# Editing a nanobody against CTP synthetase from Halobacteriales

Target, CTP synthetase (possibly one domain of it): MTMAVVAGPDEDGLGDALEVGGATVNRAGGTAARPQLEEAGIVDADLFVLTDARLATSIPVAKDLNPDVRVVVYARDTVPEFARGQAGHIVDPRLLDAETVAEELL

Starting nanobody, numbered sequentially along the chain: QVQLVESGGGSVQAGGSLRLSCAASGNTSSLYAMGWFRQGPGKEREGVASISLEDGSTYYTDSVKGRFTISQDNAKNTIYLQMNSLKPEDTAMYFCAGIGAKYSGDGRLFFDDYWGRGTQVTVSS

Computed backbone of the complex, before any changes:
């Protein structure tokens, strides 16, 4: 069973599409800082999904806590350069819909 | 790697038409979707139109529906944006973008986005 941690509002629905596809989705609250990521179960997660590029500093924290986590950026805004190197997937929701992305990730 | 090169921008009077092209090169078989974004003076970049390279389905932002048409060639290496009934508010730098998938050396799939350098469209009243 795939487990995903989702940060941000998920306005474009990737977290929802992952649940429909059979994943367990935990949502990190607030700014998705270290305590919120830990509470959402990042240490054991298969996927970390970032849905708001303004929260991109959560990416290095997630990778520190779980070096093997697959990082997916599913956001309309451009991520900073540091996040591009740490994200395994960068997808603008206006180019590829959540259902298609979820199918490829699962 | 995929490279995206836009062409077809220019200046036109309101009510006129332009056709933009975006040619993809490199590992283009990995592309899932392509589309057009634009950024006007003092504005944030916004999506304009996109097309799925898998099934041809299209999306348009509301402000261009009925006026703009996105299409692709048979080889799916080039997409077009036919822009009709142009308005001054369509003035912007237009960027081609794409989403592709790559396999790493250990067989893992990951997605990557690609962006062109942009082509300027200027619509005068």
């Amino acid at each position: 069973m795939t487990m995903a941690v989702v940060a941000g509002p998920d306005e474009d629905g990737l977290g929802d599409a992952l649940e429909v596809g059979g994943a367990t989705v935990n949502r990190a609250g607030g700014t998705a800082a270290r305590p919120q990521l830990e509470e959402a179960g990042i240490v054991d997660a298969d996927l970390f999904v970032l849905t708001d590029a303004r929260l991109a500093t959560s990416i290095p924290v997630a990778k520190d806590l779980n070096p093997d986590v697959r990082v997916v950026v599913y956001a309309r805004d451009t991520v900073p350069e540091f996040a591009r190197g740490q994200a395994g997937h960068i997808v603008d929701p206006r180019l590829l819909d959540a259902e298609t992305v979820a199918e490829e990730l699962l | 790697q995929v490279q995206l090169v836009e062409s077809g921008g220019g200046s036109v009077q309101a009510g006129g038409s332009l056709r933009l092209s975006c040619a993809a090169s490199g590992n283009t078989s990995s592309l899932y979707a392509m589309g057009w974004f634009r950024q006007g003076p003092g504005k944030e970049r916004e999506g304009v139109a996109s097309i799925s390279l898998e099934d041809g389905s299209t999306y348009y932002t509301d402000s261009v529906k009925g006026r703009f048409t996105i299409s692709q060639d048979n080889a799916k290496n080039t997409i077009y944006l036919q822009m009709n009934s142009l308005k001054p508010e369509d003035t912007a730098m237009y960027f081609c973008a794409g989403i592709g998938a790559k396999y790493s050396g250990d067989g893992r799939l990951f997605f990557d986005d690609y962006w062109g350098r942009g082509t300027q469209v200027t619509v005068s009243s």

Structures and binding changes here are computed rather than measured, reflecting how a prediction model rates each variant's interface.

## 1. Ala33→Val, Met34→Tyr, Leu109→Ala, Asp113→Glu

With Ala33→Val, Met34→Tyr, Leu109→Ala and Asp113→Glu, the nanobody scores below the starting design. Originally, Leu109 in CDR3 rests against target Glu104, Asp113 forms a salt bridge with target Arg84, and both CDR1 residues graze target Leu95. The variant cannot be placed reliably on the target, so its contacts are unknown. Lost packing at 109 and crowding in CDR1 are both plausible.

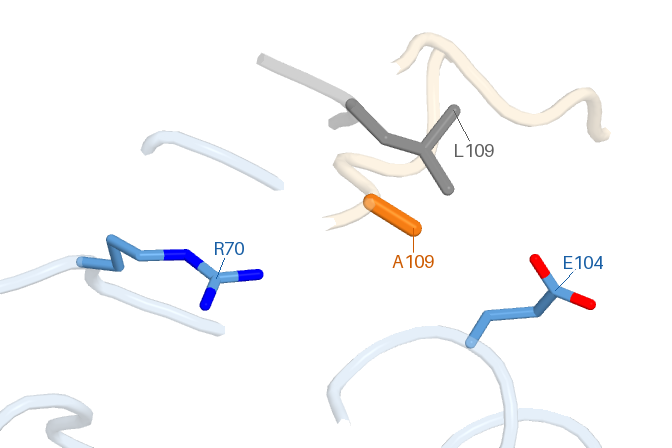
Leu109→Ala beside target Arg70 and Glu104, with the old side chain gray, the new one orange and target residues blue. Only one of the repeated predictions is pictured each time, with dashes for its possible hydrogen bonds; a bond that most other predictions lack is treated as absent in the text.

## 2. Ile99→Phe

Ile99→Phe alone ranks worse than the start, which remains the running best. Ile99 in CDR3 sits against a hydrophobic patch formed by target Val91, Leu95 and Leu96. Phenylalanine is hydrophobic too, but the prediction finds no convincing way to seat this variant. Its rigid ring is probably too large for the space.

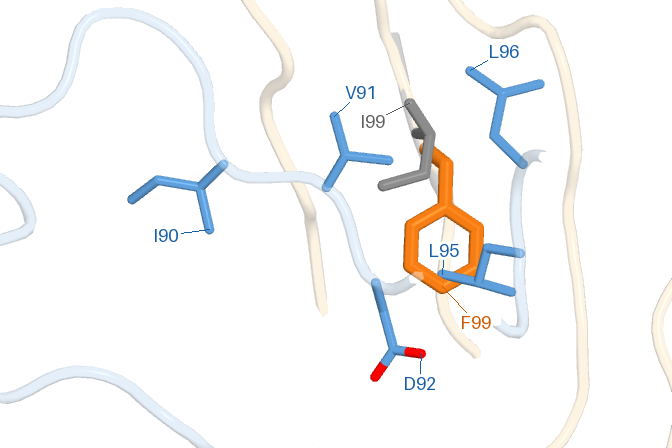
Ile99→Phe overlaid on the earlier pose, near target Val91, Leu95 and Leu96.

## 3. Gly98→Leu, Phe111→Arg

The CDR3 edits Gly98→Leu and Phe111→Arg give a variant predicted to bind worse. Phe111 lies against target His89, Val91, Leu96, Val101 and Glu104, while its backbone hydrogen bonds to target His89 and Ile90. Arginine would bring a charge into that largely nonpolar site, and leucine adds bulk where Gly98 just reaches target Leu95. Either could be responsible, and the new binding geometry is uncertain.

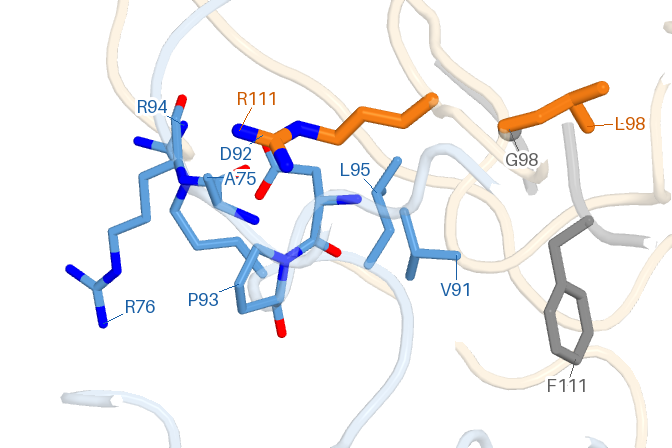
Phe111→Arg and Gly98→Leu overlaid on the earlier pose, with target residues including Val91, Asp92 and Leu95.

## 4. Tyr32→Lys, Ile99→Val, Phe110→Leu, Phe111→Leu

Combining Tyr32→Lys, Ile99→Val, Phe110→Leu and Phe111→Leu scores below the running best. Tyr32 in CDR1 normally contacts target Leu96 and hydrogen bonds to target Glu104, while Phe110 covers target Gly88 and His89. Removing these rings while shrinking 99 and 111 may give up too much packing surface. No dependable complex emerges, and no single edit can be blamed.

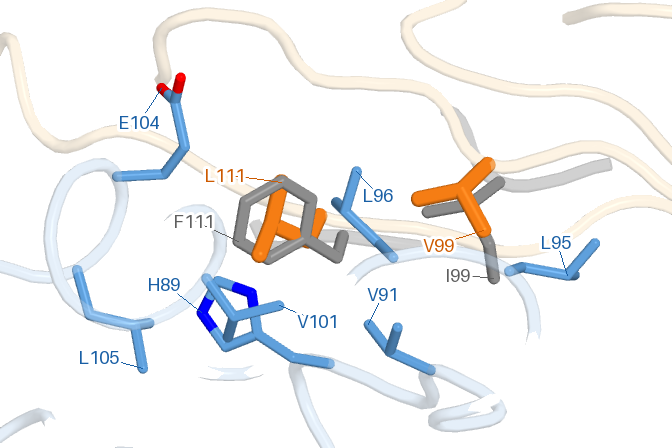
Phe111→Leu and Ile99→Val near target Val91, Leu95, Leu96 and Val101.

## 5. Ser52→Arg, Gly98→Ser, Phe110→Leu, Asp113→Thr

The variant carrying Ser52→Arg, Gly98→Ser, Phe110→Leu and Asp113→Thr ranks far better and becomes the running best. In CDR2, Ser52 has no stable partner, whereas the longer, positive Arg52 reaches target Leu96 and forms a salt bridge with target Asp97. Thr113 gives up the bridge to target Arg84, but pairs backbone to backbone with target Ile90 and adds hydrogen bonds to the main chain of Ile90 and Asp92.

Leu110 keeps the contacts with target Gly88 and His89, Ser98 still only brushes target Leu95, and Phe111 stops packing against target His89. The new bonds suggest that 52 and 113 drive the gain, though this variant isolates neither.

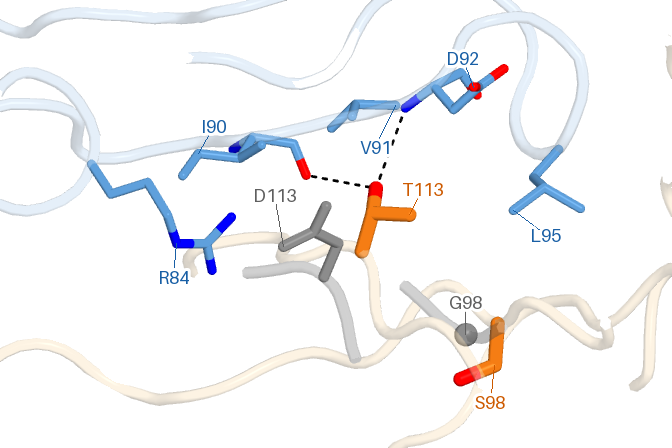
Asp113→Thr and Gly98→Ser near target Arg84, Ile90, Asp92 and Leu95.

## 6. Ile99→Val, Phe111→Tyr

Adding Ile99→Val and Phe111→Tyr scores above the running best, so both are carried forward. The shorter Val99 lets go of target Val91 but stays against Leu95 and Leu96. Tyr111 retains the backbone hydrogen bonds and the packing against target Val91, Leu96, Val101 and Glu104. A ring with a hydroxyl may suit a nonpolar site with a polar rim, but no new bond appears, and the contacts do not explain the gain.

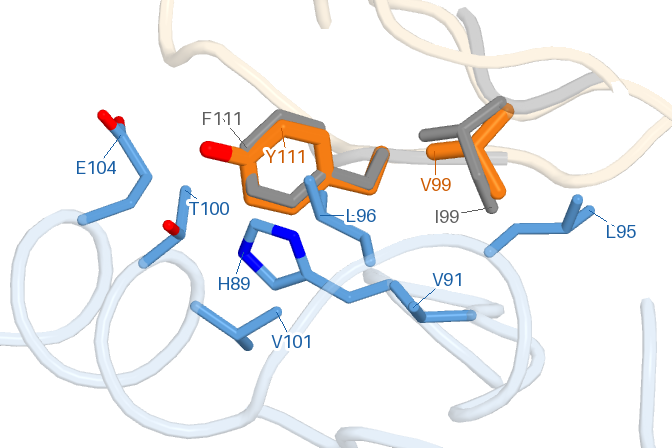
Phe111→Tyr and Ile99→Val among target Val91, Leu95, Leu96, Val101 and Glu104.

## 7. Ala33→Ile, Thr113→Ala

Predicted binding is far worse with Ala33→Ile and Thr113→Ala. Alanine lacks the hydroxyl that Thr113 offers to the target backbone at Ile90 and Asp92, and isoleucine may crowd the spot where Ala33 lightly meets target Leu95. The variant has no trustworthy placement, and the two effects cannot be separated here.

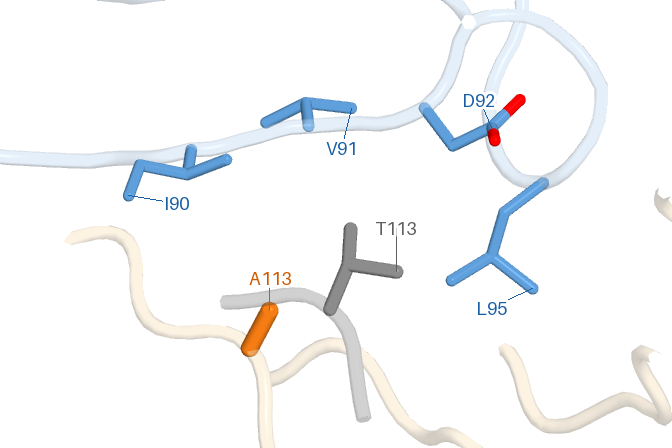
Thr113→Ala beside target Ile90, Val91, Asp92 and Leu95.

## 8. Leu109→Ser, Thr113→Ser

Leu109→Ser with Thr113→Ser scores far below the running best. Ser109 only skims target Glu104, where leucine sits snugly. Ser113 keeps a hydrogen bond to the backbone of target Ile90, but loses the main-chain pairing and the bond to target Asp92. Threonine's methyl group may help hold this stretch in a strand-like shape.

Elsewhere, the nanobody's Asp112 loses the salt bridge it makes to target Arg84 in the running best. New hydrogen bonds from nanobody Tyr32 and Ser50 evidently do not compensate.

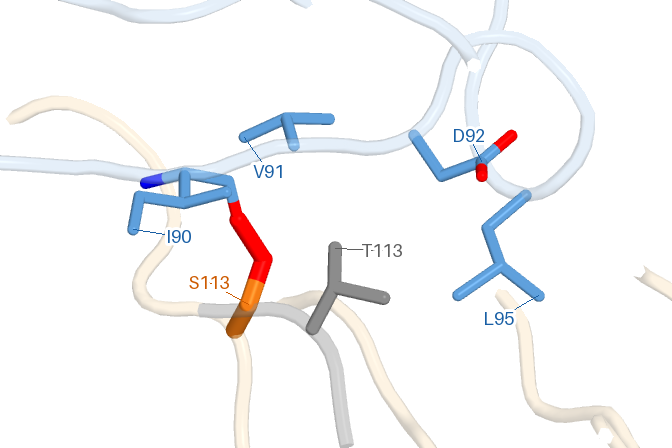
Thr113→Ser beside target Ile90, Val91, Asp92 and Leu95.

## 9. Leu109→Ser, Tyr111→Trp

Pairing Leu109→Ser with Tyr111→Trp ranks far worse. Trp111 reproduces the tyrosine's contacts, and nanobody Arg52 even gains a hydrogen bond to target Thr100. The visible loss is at 109, where serine no longer lies against target Glu104. Since variant 8 shares that edit, a short polar residue there looks unfavorable, although a cost from tryptophan cannot be excluded.

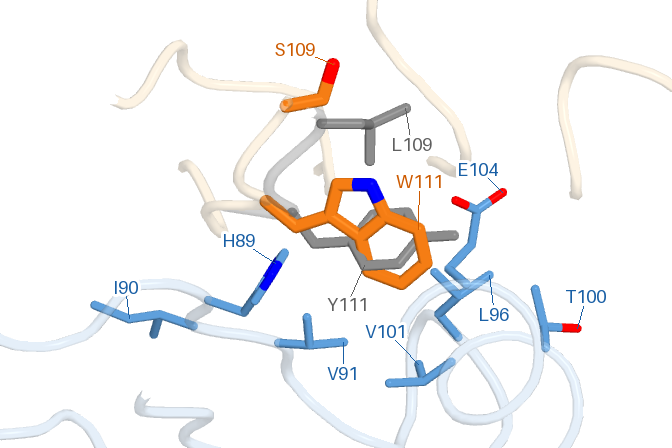
Tyr111→Trp and Leu109→Ser near target His89, Val91, Val101 and Glu104.

## 10. Ala33→His, Leu109→Tyr

After Ala33→His and Leu109→Tyr, the nanobody is predicted to bind much worse. Both edits introduce rings, one where a methyl group grazes target Leu95 and the other where an aliphatic chain leans on target Glu104. Poor steric fit is a reasonable guess, but the modelled complex is too uncertain to confirm it.

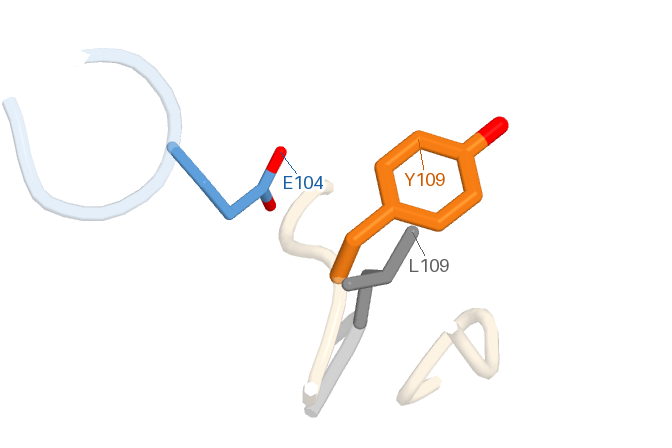
Leu109→Tyr overlaid on the earlier pose, next to target Glu104.

## 11. Arg52→Thr, Leu110→Ser, Tyr111→Ile, Asp112→Glu

Together, Arg52→Thr, Leu110→Ser, Tyr111→Ile and Asp112→Glu score far below the running best. Thr52 loses the salt bridge to target Asp97, and Glu112 loses the one to target Arg84 despite keeping its charge, which suggests that reach matters too. Ser110 makes only faint contact with target Gly88 and His89.

Ile111 preserves the backbone bonds and meets target His89 and Val91, but no longer reaches Leu96, Val101 or Glu104. Nanobody Tyr32 picks up target Leu96 and Glu104 without rescuing the result.

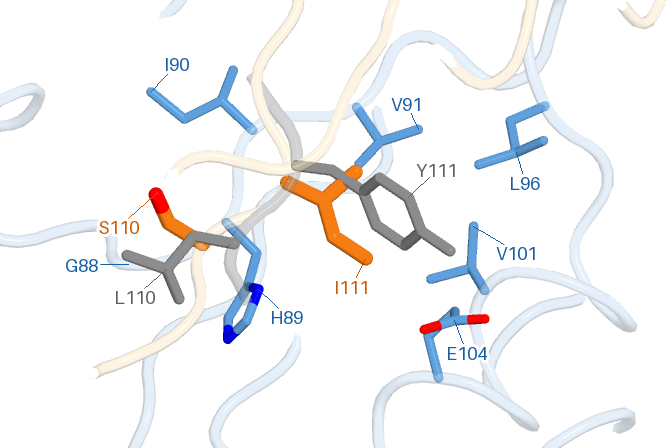
Tyr111→Ile and Leu110→Ser near target Gly88, His89, Val91 and Leu96.

## 12. Ala97→Pro, Val99→Thr, Tyr111→Gly, Thr113→Gln

A CDR3 bearing Ala97→Pro, Val99→Thr, Tyr111→Gly and Thr113→Gln ranks far worse. No clear binding mode is predicted, and each edit has a possible cost. Glycine removes the ring from the target's hydrophobic patch, Thr99 brings a hydroxyl toward target Leu95 and Leu96, glutamine may be too long to mimic Thr113, and proline can distort the base of the loop.

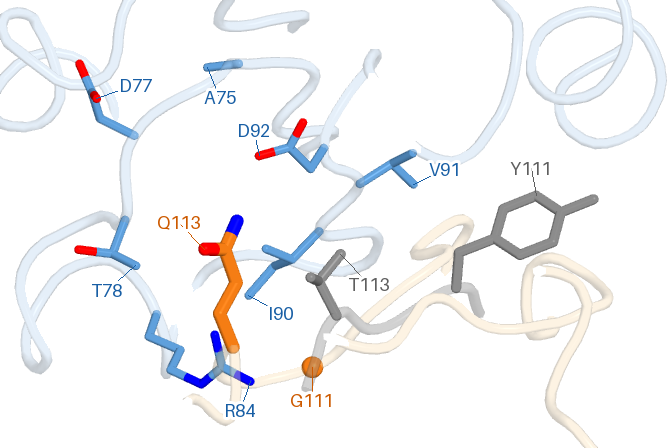
Tyr111→Gly and Thr113→Gln overlaid on the earlier pose, with target residues including Arg84, Ile90 and Asp92.

## 13. Thr113→Asp

Thr113→Asp, a return to the starting residue, scores far below the running best. Asp113 regains its salt bridge with target Arg84 and keeps the main-chain pairing with target Ile90, but threonine's additional hydrogen bonds to the Ile90 and Asp92 backbone disappear. This single edit shows that threonine matters to the prediction. A charged carboxylate cannot donate a hydrogen bond, and the salt bridge appears to be a poor trade for threonine's fit.

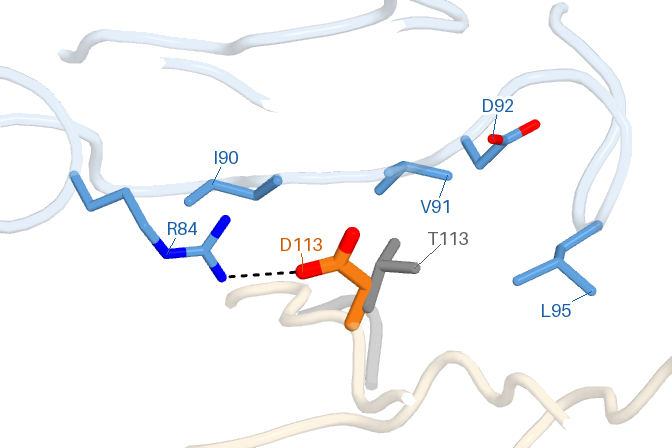
Thr113→Asp near target Arg84, Ile90 and Asp92.

## 14. Thr113→Ala

On its own, Thr113→Ala is predicted to bind far worse. With the hydroxyl and the branching gone, the nanobody no longer settles into a reliable position, so this edit could account for variant 7 without help from Ile33. Taken with the serine and aspartate variants, it suggests that this site favors both threonine's hydrogen bonding and its shape.

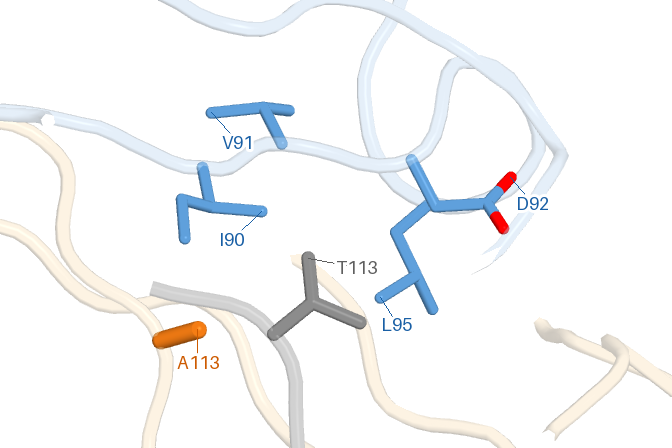
Thr113→Ala with target Ile90, Val91, Asp92 and Leu95.

## 15. Gly35→Ala, Arg52→Leu, Leu109→Glu, Tyr111→Val

The set Gly35→Ala, Arg52→Leu, Leu109→Glu and Tyr111→Val ranks far worse. Its placement is unresolved, leaving only the old contacts to reason from. Leu52 cannot form a salt bridge with target Asp97, Glu109 would face a like charge on target Glu104, and Val111 offers much less surface than tyrosine. Ala35 also adds a methyl group to CDR1 near target Leu95.

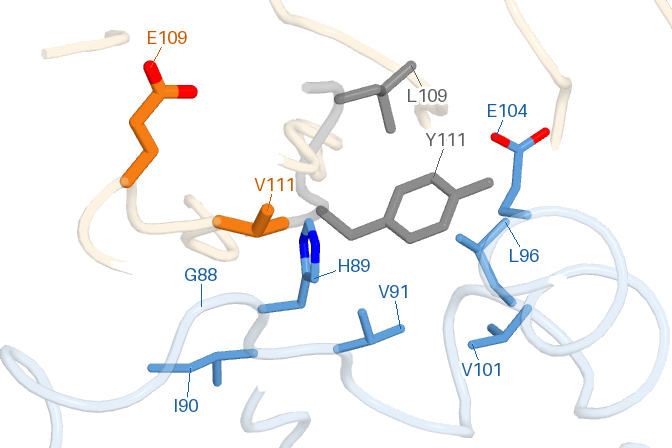
Tyr111→Val and Leu109→Glu near target His89, Val91, Val101 and Glu104.

## 16. Leu109→Met

Leu109→Met scores above the running best and is carried forward. Methionine lies against target Glu104 just as leucine does. Nearby, nanobody Tyr111 gains packing with target His89, while Val99 loses it with target Leu96. The flexible, unbranched chain may cover the glutamate's nonpolar stem while letting the loop settle more comfortably, though these small shifts only partly explain the gain.

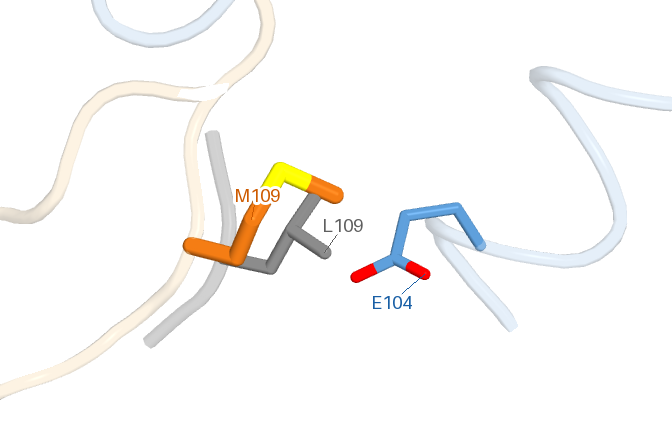
Leu109→Met next to target Glu104.

## 17. Ala97→Ile, Lys102→His, Tyr111→Asp, Asp112→Glu

With Ala97→Ile, Lys102→His, Tyr111→Asp and Asp112→Glu, predicted binding is far worse. Ala97 and Lys102 have only glancing contacts, with target Leu95 and Gly88 respectively. The likelier problems are Asp111, which would put a negative charge on the hydrophobic patch beside target Glu104, and Glu112, which may disturb the bridge to target Arg84. There is no reliable complex to check this against.

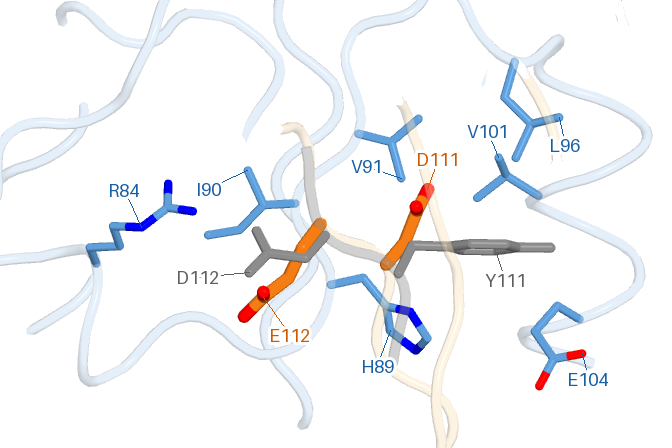
Tyr111→Asp and Asp112→Glu overlaid on the earlier pose, near target Arg84, Val91, Leu96 and Glu104.

## 18. Ser50→Leu, Lys102→Ser, Tyr111→Trp, Asp112→Ile

The variant with Ser50→Leu, Lys102→Ser, Tyr111→Trp and Asp112→Ile ranks far worse than the running best, and its position on the target is unclear. Isoleucine cannot replace the salt bridge from Asp112 to target Arg84, and Leu50 in CDR2 may crowd target Arg94 and Leu95. Tryptophan keeps the contacts at 111 in variant 9, but both variants containing it fare poorly, so it cannot be assumed harmless.

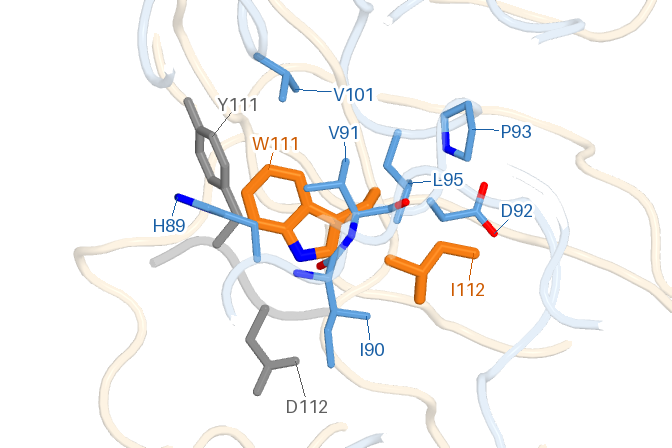
Tyr111→Trp and Asp112→Ile overlaid on the earlier pose, near target His89, Ile90, Val91 and Val101.

## The overall best design

Variant 16 is the overall best and ranks far better than the start, with a confidently predicted interface. It carries Ser52→Arg, Gly98→Ser, Ile99→Val, Leu109→Met, Phe110→Leu, Phe111→Tyr and Asp113→Thr.

Final nanobody: QVQLVESGGGSVQAGGSLRLSCAASGNTSSLYAMGWFRQGPGKEREGVASIRLEDGSTYYTDSVKGRFTISQDNAKNTIYLQMNSLKPEDTAMYFCASVGAKYSGDGRMLYDTYWGRGTQVTVSS

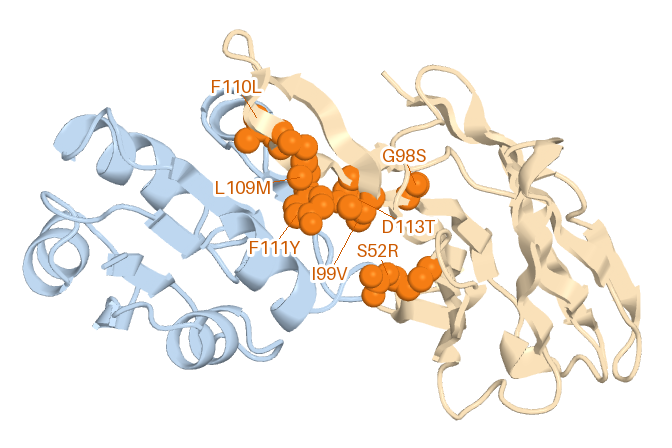
The whole final complex, with the target pale blue, the nanobody pale orange and side chains that differ from the start as orange spheres.

## What this target wants from a binder

The predictions favor a CDR3 that runs along the target strand from His89 to Val91, held by backbone hydrogen bonds from nanobody positions 111 and 113. Threonine at 113 is the best-supported choice, since single edits to aspartate or alanine are both very costly. Position 111 favors an aromatic ring, tyrosine in the best design, spanning target Val91, Leu96, Val101 and Glu104. Methionine outranks leucine at 109, and leucine at 110 suffices to cover target Gly88 and His89.

Around this core, the favored design pairs Arg52 with target Asp97 and Asp112 with target Arg84, although neither is tested alone. The nanobody's Ala33, Val99 and framework Phe37 surround target Leu95, and framework Arg45 hydrogen bonds to target Arg94. Nanobody Arg108 remains close to the like-charged target Arg70, with unknown effect.

The predictions disfavor phenylalanine at 99 and trading Thr113 for a salt bridge. More tentatively, because these edits come in groups, they argue against extra bulk around target Leu95, small or acidic residues at 109, nonaromatic residues at 111, and replacing either Arg52 or Asp112.